Client: The target is a glycosyl transferase family 28 C-terminal domain-containing protein from Propionibacteriaceae: MRTDIVCTIGTDHHQFGRLLDWLDDWLEAHPQYRATTLVQHGQSRPSRLARNQSFMPWAELVEMMANCQVVITHAGPASLFEARAAGHLPICVPRDPGLEEIVDAHQQRFARLLARDELVALCENRADFEAALNRFVTDPASQVVEYDQNRVARTVANLDTIMAEFAAKRTRRRR

The starting binder is a nanobody, numbered sequentially: QVQLQESGGGLVQPGGSLRLSCAASGTDISLNRMGWYRQAPGKERELVASITPKSNAVYAESVEGRFTISRDNVKNTLYLQMNSLKPEDTAMYYCRDNRRGSWGQGTQVTVSS

Computed backbone of the complex, before any changes:
Amino acid sequence: MRTDIVCTIGTDHHQFGRLLDWLDDWLEAHPQYRATTLVQHGQSRPSRLARNQSFMPWAELVEMMANCQVVITHAGPASLFEARAAGHLPICVPRDPGLEEIVDAHQQRFARLLARDELVALCENRADFEAALNRFVTDPASQVVEYDQNRVARTVANLDTIMAEFAAKRTRRRR
Amino acid sequence: QVQLQESGGGLVQPGGSLRLSCAASGTDISLNRMGWYRQAPGKERELVASITPKSNAVYAESVEGRFTISRDNVKNTLYLQMNSLKPEDTAMYYCRDNRRGSWGQGTQVTVSS
């Protein structure tokens, strides 16, 4: 069976219903994609309209990403970088600690860094999510990216510097 | 070691056709996303067409309906059939294995009257 859209939200025990609601609402309006959308939902509730699999071996997820048109994911580094290696600009919806989706803001900080370097399509609200998904399904070439290991290495180096600066600021505040 | 050798470019009149080939060694082109890219003078390299391991193809809007990407897994060769060529298709054309990532010399396509 053909899979056009792969959505993976990781295995974190916190619920990520917000992304699932956004995707379900989009699928309500686009029924032609319901049968060709696969959601790997971990410990979160499943999508109402897509095909669902709670857990998937990494090798299977890699194969699905290699053959789909669009990847939607949380801000997990393994999923984001594999999506890029498979040739996708991933739609990235970071988990939000203010909504009890994760313990702290590390996904948001990571996703925003990657978006600054244009490595992901960052979506932090419903409107951005719908716009990105609409564009990528109607013009799939627009989300095909070159894999460039040097660009990833530069972003990782920048992240280490940024995180060290945050750690230094937090240490001063705690005194 | 991975080698990708493009061929089949040339000079052609508007409305004409060319078939580009990319012979691969040191990699199995059936396993990764493969693509054709082009670079015109003074412009950035752009994607022309891409094909997945299960042969799902996507095309740049500017070439859709005129170009067809395909591959022969037995010959380990990627193809780009280019029909109804226009002067704006003039560029150096490159093939690429997405994960293996180096650029070759390319093959020049020139479309002029």

Where does it sit?

Consultant: Across helical target residues, including A66, N67, E82, A85 and A86, and neighbouring loops, notably V144 to Y147. Structures and binding effects here are all computed, not measured. Each design is compared with the template, the best design so far.

Client: What does R96I do? The binder's R96, in CDR3, rests against target E146 and hydrogen-bonds to the Y147 backbone.

Consultant: Predicted affinity increases, so this becomes the template. I96 only grazes E146, while binder V58 gains contact with A141 and binder T52 loses N67. These contacts don't clearly explain the gain.

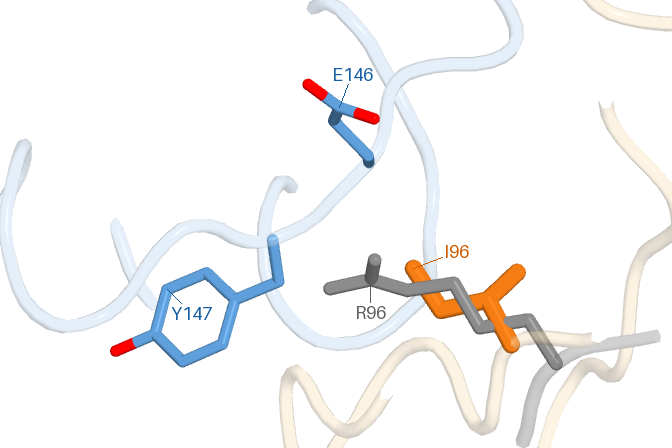
R96I beside target E146 and Y147, with the old side chain gray, the new one orange and target residues blue. Only one of the repeated predictions is pictured each time, with dashes for its possible hydrogen bonds; the text follows the consensus of the predictions, so the two can differ.

Client: How about K54Q, R99K and G101W together? K54, in CDR2, lies against target N67 and bonds to it through its backbone. In CDR3, R99 forms a salt bridge with E82 and G101 brushes Y147.

Consultant: The modelled interface deteriorates sharply. No reliable binding arrangement emerges, and the blame can't be divided among the substitutions.

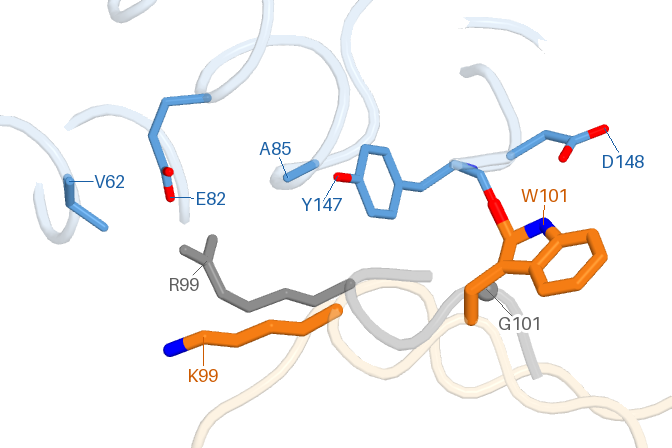
R99K and G101W with target E82, A85 and Y147.

Client: And P53Y, R99N and G101D? P53, in CDR2, nestles against target A66 and N67, while R99 pairs with E82 and G101 skims Y147.

Consultant: That is predicted to be very harmful, leaving the binder's position uncertain. Losing a positive charge and adding a negative one may suit this acidic patch poorly, though tyrosine's bulk could also matter.

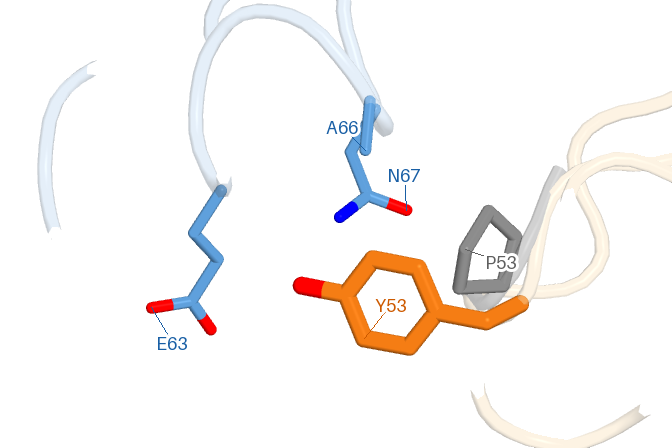
P53Y laid onto the earlier design's pose, near target A66 and N67.

Client: What about N56R with Y59I, both in CDR2? N56 now only grazes target R2 and N67, and Y59 grazes A141.

Consultant: The modelled interaction gets stronger, and the template takes both. R56 lies along R2 and D4, forming a salt bridge with D4 that may outweigh repulsion from R2. I59 stays marginal, and binder V58 gains V144. Neither substitution can be credited alone.

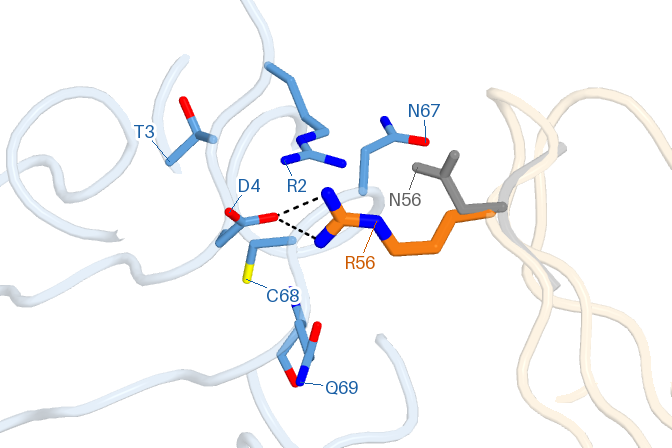
N56R with target R2, D4 and N67.

Client: What happens with S50V? This CDR2 serine lightly touches target V144.

Consultant: It is predicted to weaken binding. V50 does meet V144, but binder R33 and V58 both lose it, although R33 gains a hydrogen bond to H88. The branched side chain may crowd out its neighbours.

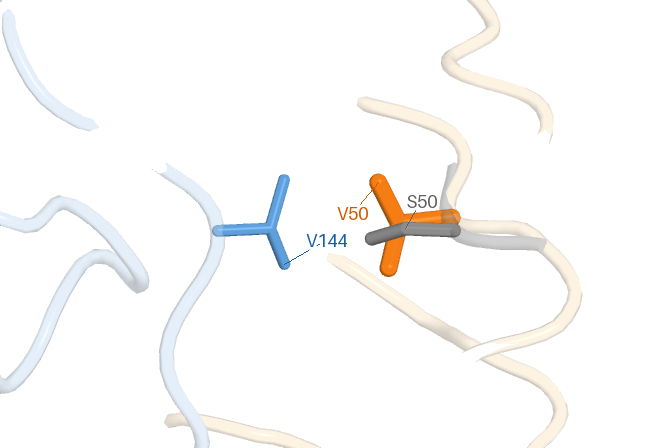
S50V beside target V144.

Client: And R33Q with R56L? R33, in CDR1, hydrogen-bonds to the target's A86 backbone and leans on V144. R56 contacts R2 and pairs with D4.

Consultant: Predicted affinity decreases steeply. Q33 merely skims the A86 and V144 region, and L56 skims C68 and Q69. Both shorter, uncharged replacements give up polar bonds, so either could be responsible.

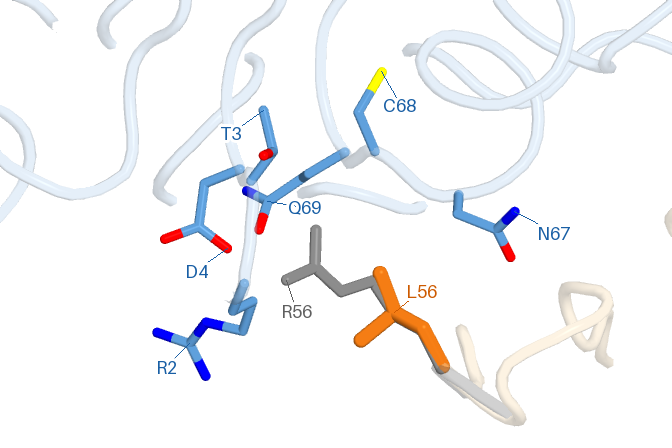
R56L with target R2, D4, C68 and Q69.

Client: What does R99L do alone, at the salt bridge with target E82?

Consultant: The modelled interaction gets much weaker. L99 makes only glancing contact with A85 and Y147. Binder R45 also loses its salt bridge to E146, and P53 loses N67. The arginine probably anchors CDR3 with a charge that leucine can't supply.

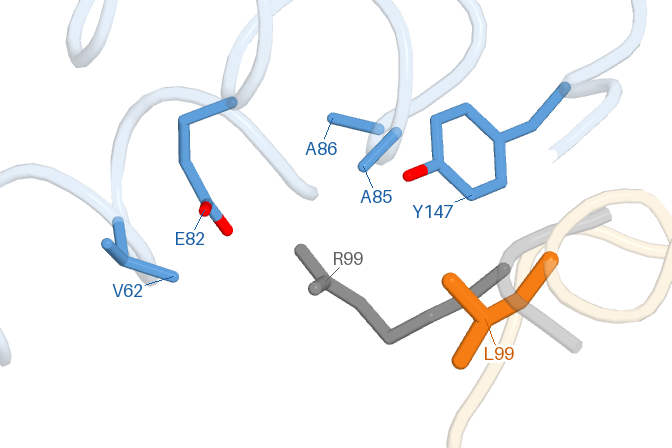
R99L with target E82, A85 and Y147.

Client: How does P53Y fare with G101S? The proline sits against target A66 and N67, and the glycine brushes Y147.

Consultant: The pair is predicted to weaken binding greatly, and no dependable pose appears. Both designs containing P53Y share this result, suggesting that tyrosine fits poorly against the helix, though it never appears alone.

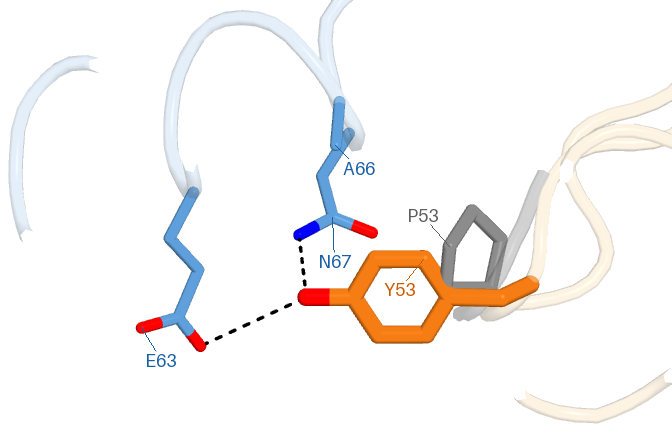
P53Y with target E63, A66 and N67.

Client: And R33S, changing the arginine that touches target V144 and bonds to the A86 backbone?

Consultant: This is predicted to be highly harmful, with no trustworthy placement of the binder. Serine, like glutamine, probably lacks the reach to hold that backbone.

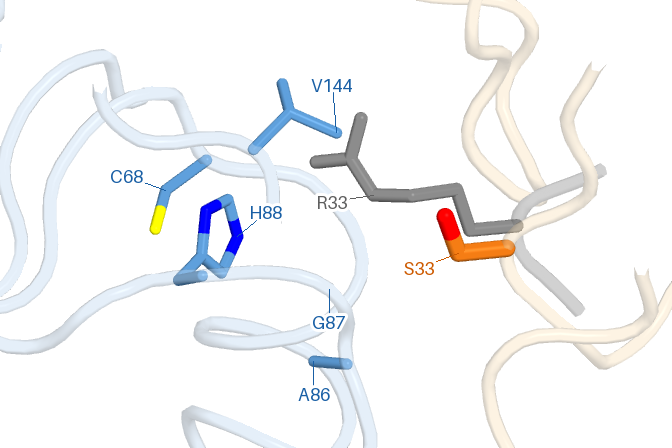
R33S with target A86, H88 and V144.

Client: What about N98L, R100K and G101S in CDR3? N98 hydrogen-bonds to the target's V145 backbone and touches E146. R100 has no lasting contact, and G101 grazes Y147.

Consultant: The modelled interface improves, and all three enter the template. L98 lies against E146 and bonds backbone to backbone with Y147, S101 hydrogen-bonds to E146, and K100 stays free. Binder R33 trades V144 for a bond to H88, and R99 gains A85. CDR3 seems better seated along the loop, though the credit can't be split.

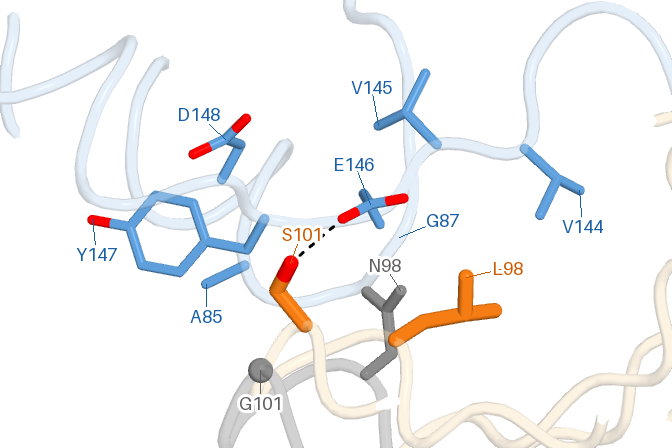
N98L and G101S with target V145, E146 and Y147.

Client: And R56W with L98H? R56 now touches target R2 and Q69, bonds to the T3 backbone and pairs with D4. L98 holds E146 and Y147.

Consultant: Predicted affinity decreases. W56 rests on R2 and N67 without the polar bonds. H98 keeps the Y147 bond and swaps E146 for the V145 backbone, while binder R33 loses H88. Any of these losses may contribute.

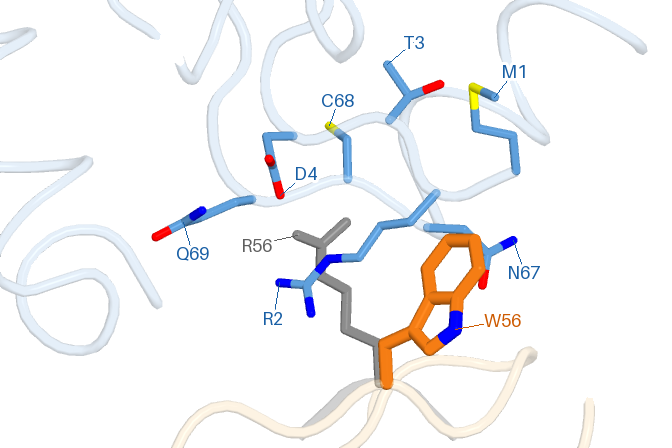
R56W with target R2, T3, D4 and N67.

Client: What does K54R do? In this template, K54 forms a salt bridge with target E63 besides its N67 contacts.

Consultant: The modelled interface deteriorates badly, and no credible pose remains. The charge is preserved, so arginine's broader tip may fit poorly, but there are no contacts to confirm that.

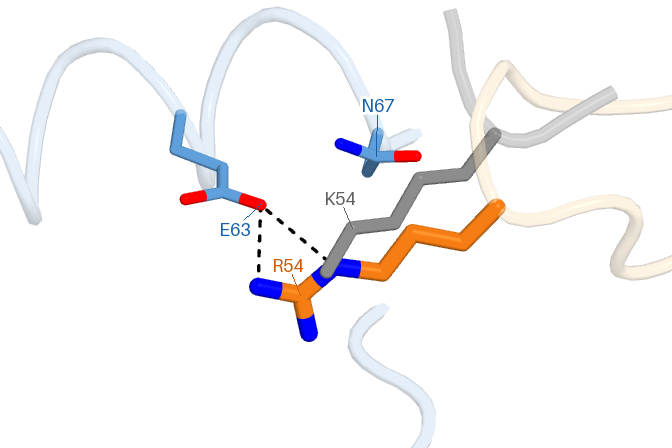
K54R with target E63 and N67.

Client: How about S50G, K54S and S101T? S50 grazes target V144, K54 holds E63 and N67, and S101 bonds to E146.

Consultant: Together they are predicted to be very harmful. G50 has no steady partner, S54 bonds to N67 but loses E63, and T101 touches V144 instead of E146. The binder shifts: its framework Y37 gains D139 and A141, while R33 loses A86 and L47 loses A141 and V144. The new contacts apparently can't replace the old ones.

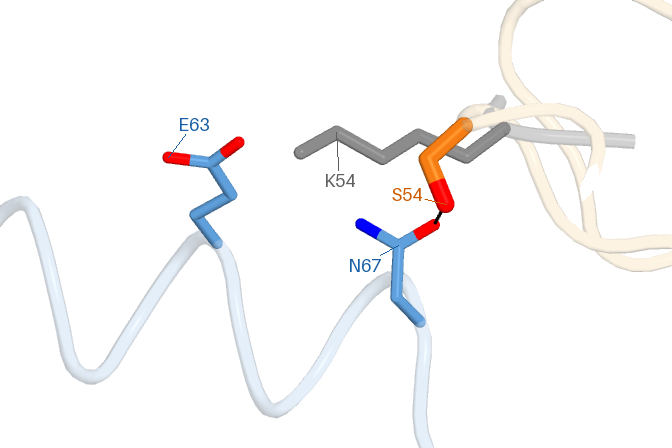
K54S with target E63 and N67.

Client: And S50G with I96N? The serine skims target V144, and the isoleucine now rests against E146.

Consultant: Predicted affinity decreases drastically, with no convincing arrangement of the complex. Glycine may loosen the binder's strand, or asparagine may remove useful nonpolar contact.

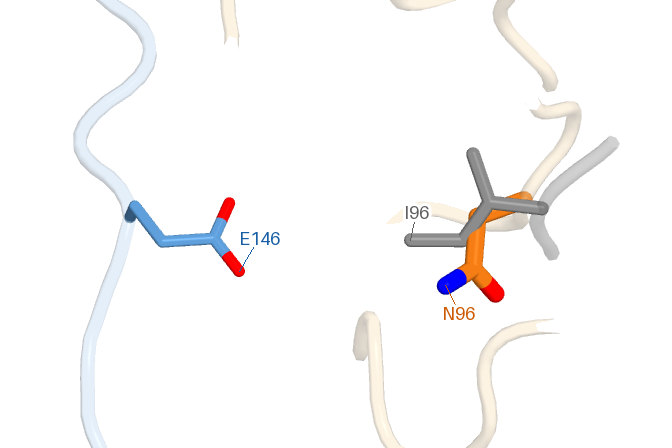
I96N beside target E146.

Client: What about R56Y with L98N? R56 contacts target R2, T3, D4 and Q69, and L98 contacts E146 and Y147.

Consultant: The pair is predicted to be harmless, with no real gain either, so the template stays. Y56 lies against R2 and N67, and N98 bonds to the Y147 backbone. Binder I96 and S101 lose E146 while Y37 gains it, and R33 trades H88 for V144. Other contacts can apparently compensate for the D4 salt bridge.

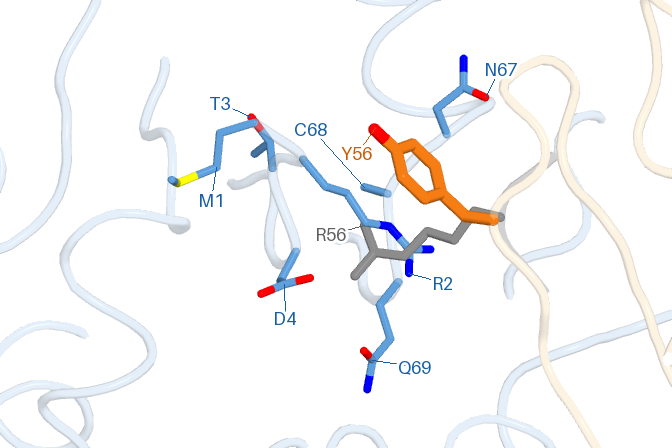
R56Y with target R2, D4 and N67.

Client: And R56D, at that same arginine between target R2 and D4?

Consultant: The modelled interaction gets weaker. D56 touches only R2, without forming a salt bridge. It is probably too short to cover this patch, and its charge is unsuited to D4.

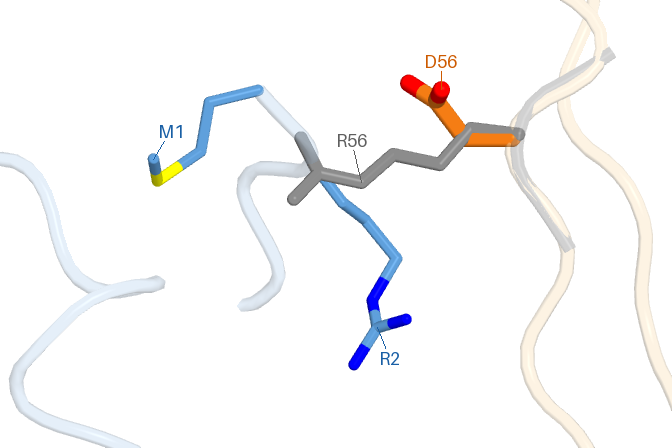
R56D near target M1 and R2, with the old binder laid onto the new pose.

Client: Which design is best overall?

Consultant: The template carrying N56R, Y59I, R96I, N98L, R100K and G101S. Its predicted binding is far stronger than the starting design's, and its interface is modelled with confidence: QVQLQESGGGLVQPGGSLRLSCAASGTDISLNRMGWYRQAPGKERELVASITPKSRAVIAESVEGRFTISRDNVKNTLYLQMNSLKPEDTAMYYCIDLRKSSWGQGTQVTVSS

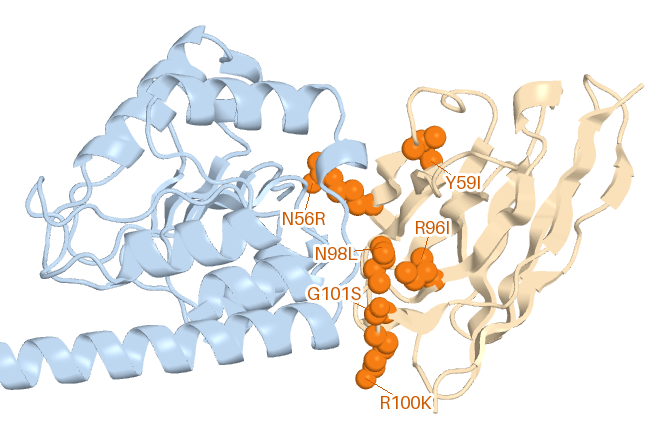
The final complex, with the target pale blue, the binder pale orange and side chains that differ from the start as orange spheres.

Client: So what does this target want from a binder?

Consultant: The predictions most clearly favor three positive binder residues: R33 reaching target A86 and H88, R99 pairing with E82, and lysine specifically at 54, beside E63 and N67. At 56 they favor arginine facing D4, though tyrosine is tolerated alongside N98.

Along the target's E146 and Y147, they favor isoleucine over arginine at binder position 96 and, as a group, leucine or asparagine at 98 with serine at 101. Binder P53 sits against A66 and N67, and L47 and V58 cover the nonpolar patch around A141.

They argue against shortening R33 or R99, replacing K54, and putting valine at 50 or aspartate at 56. Tyrosine at 53 and glycine at 50 also look unfavorable, though that evidence comes only from combined substitutions.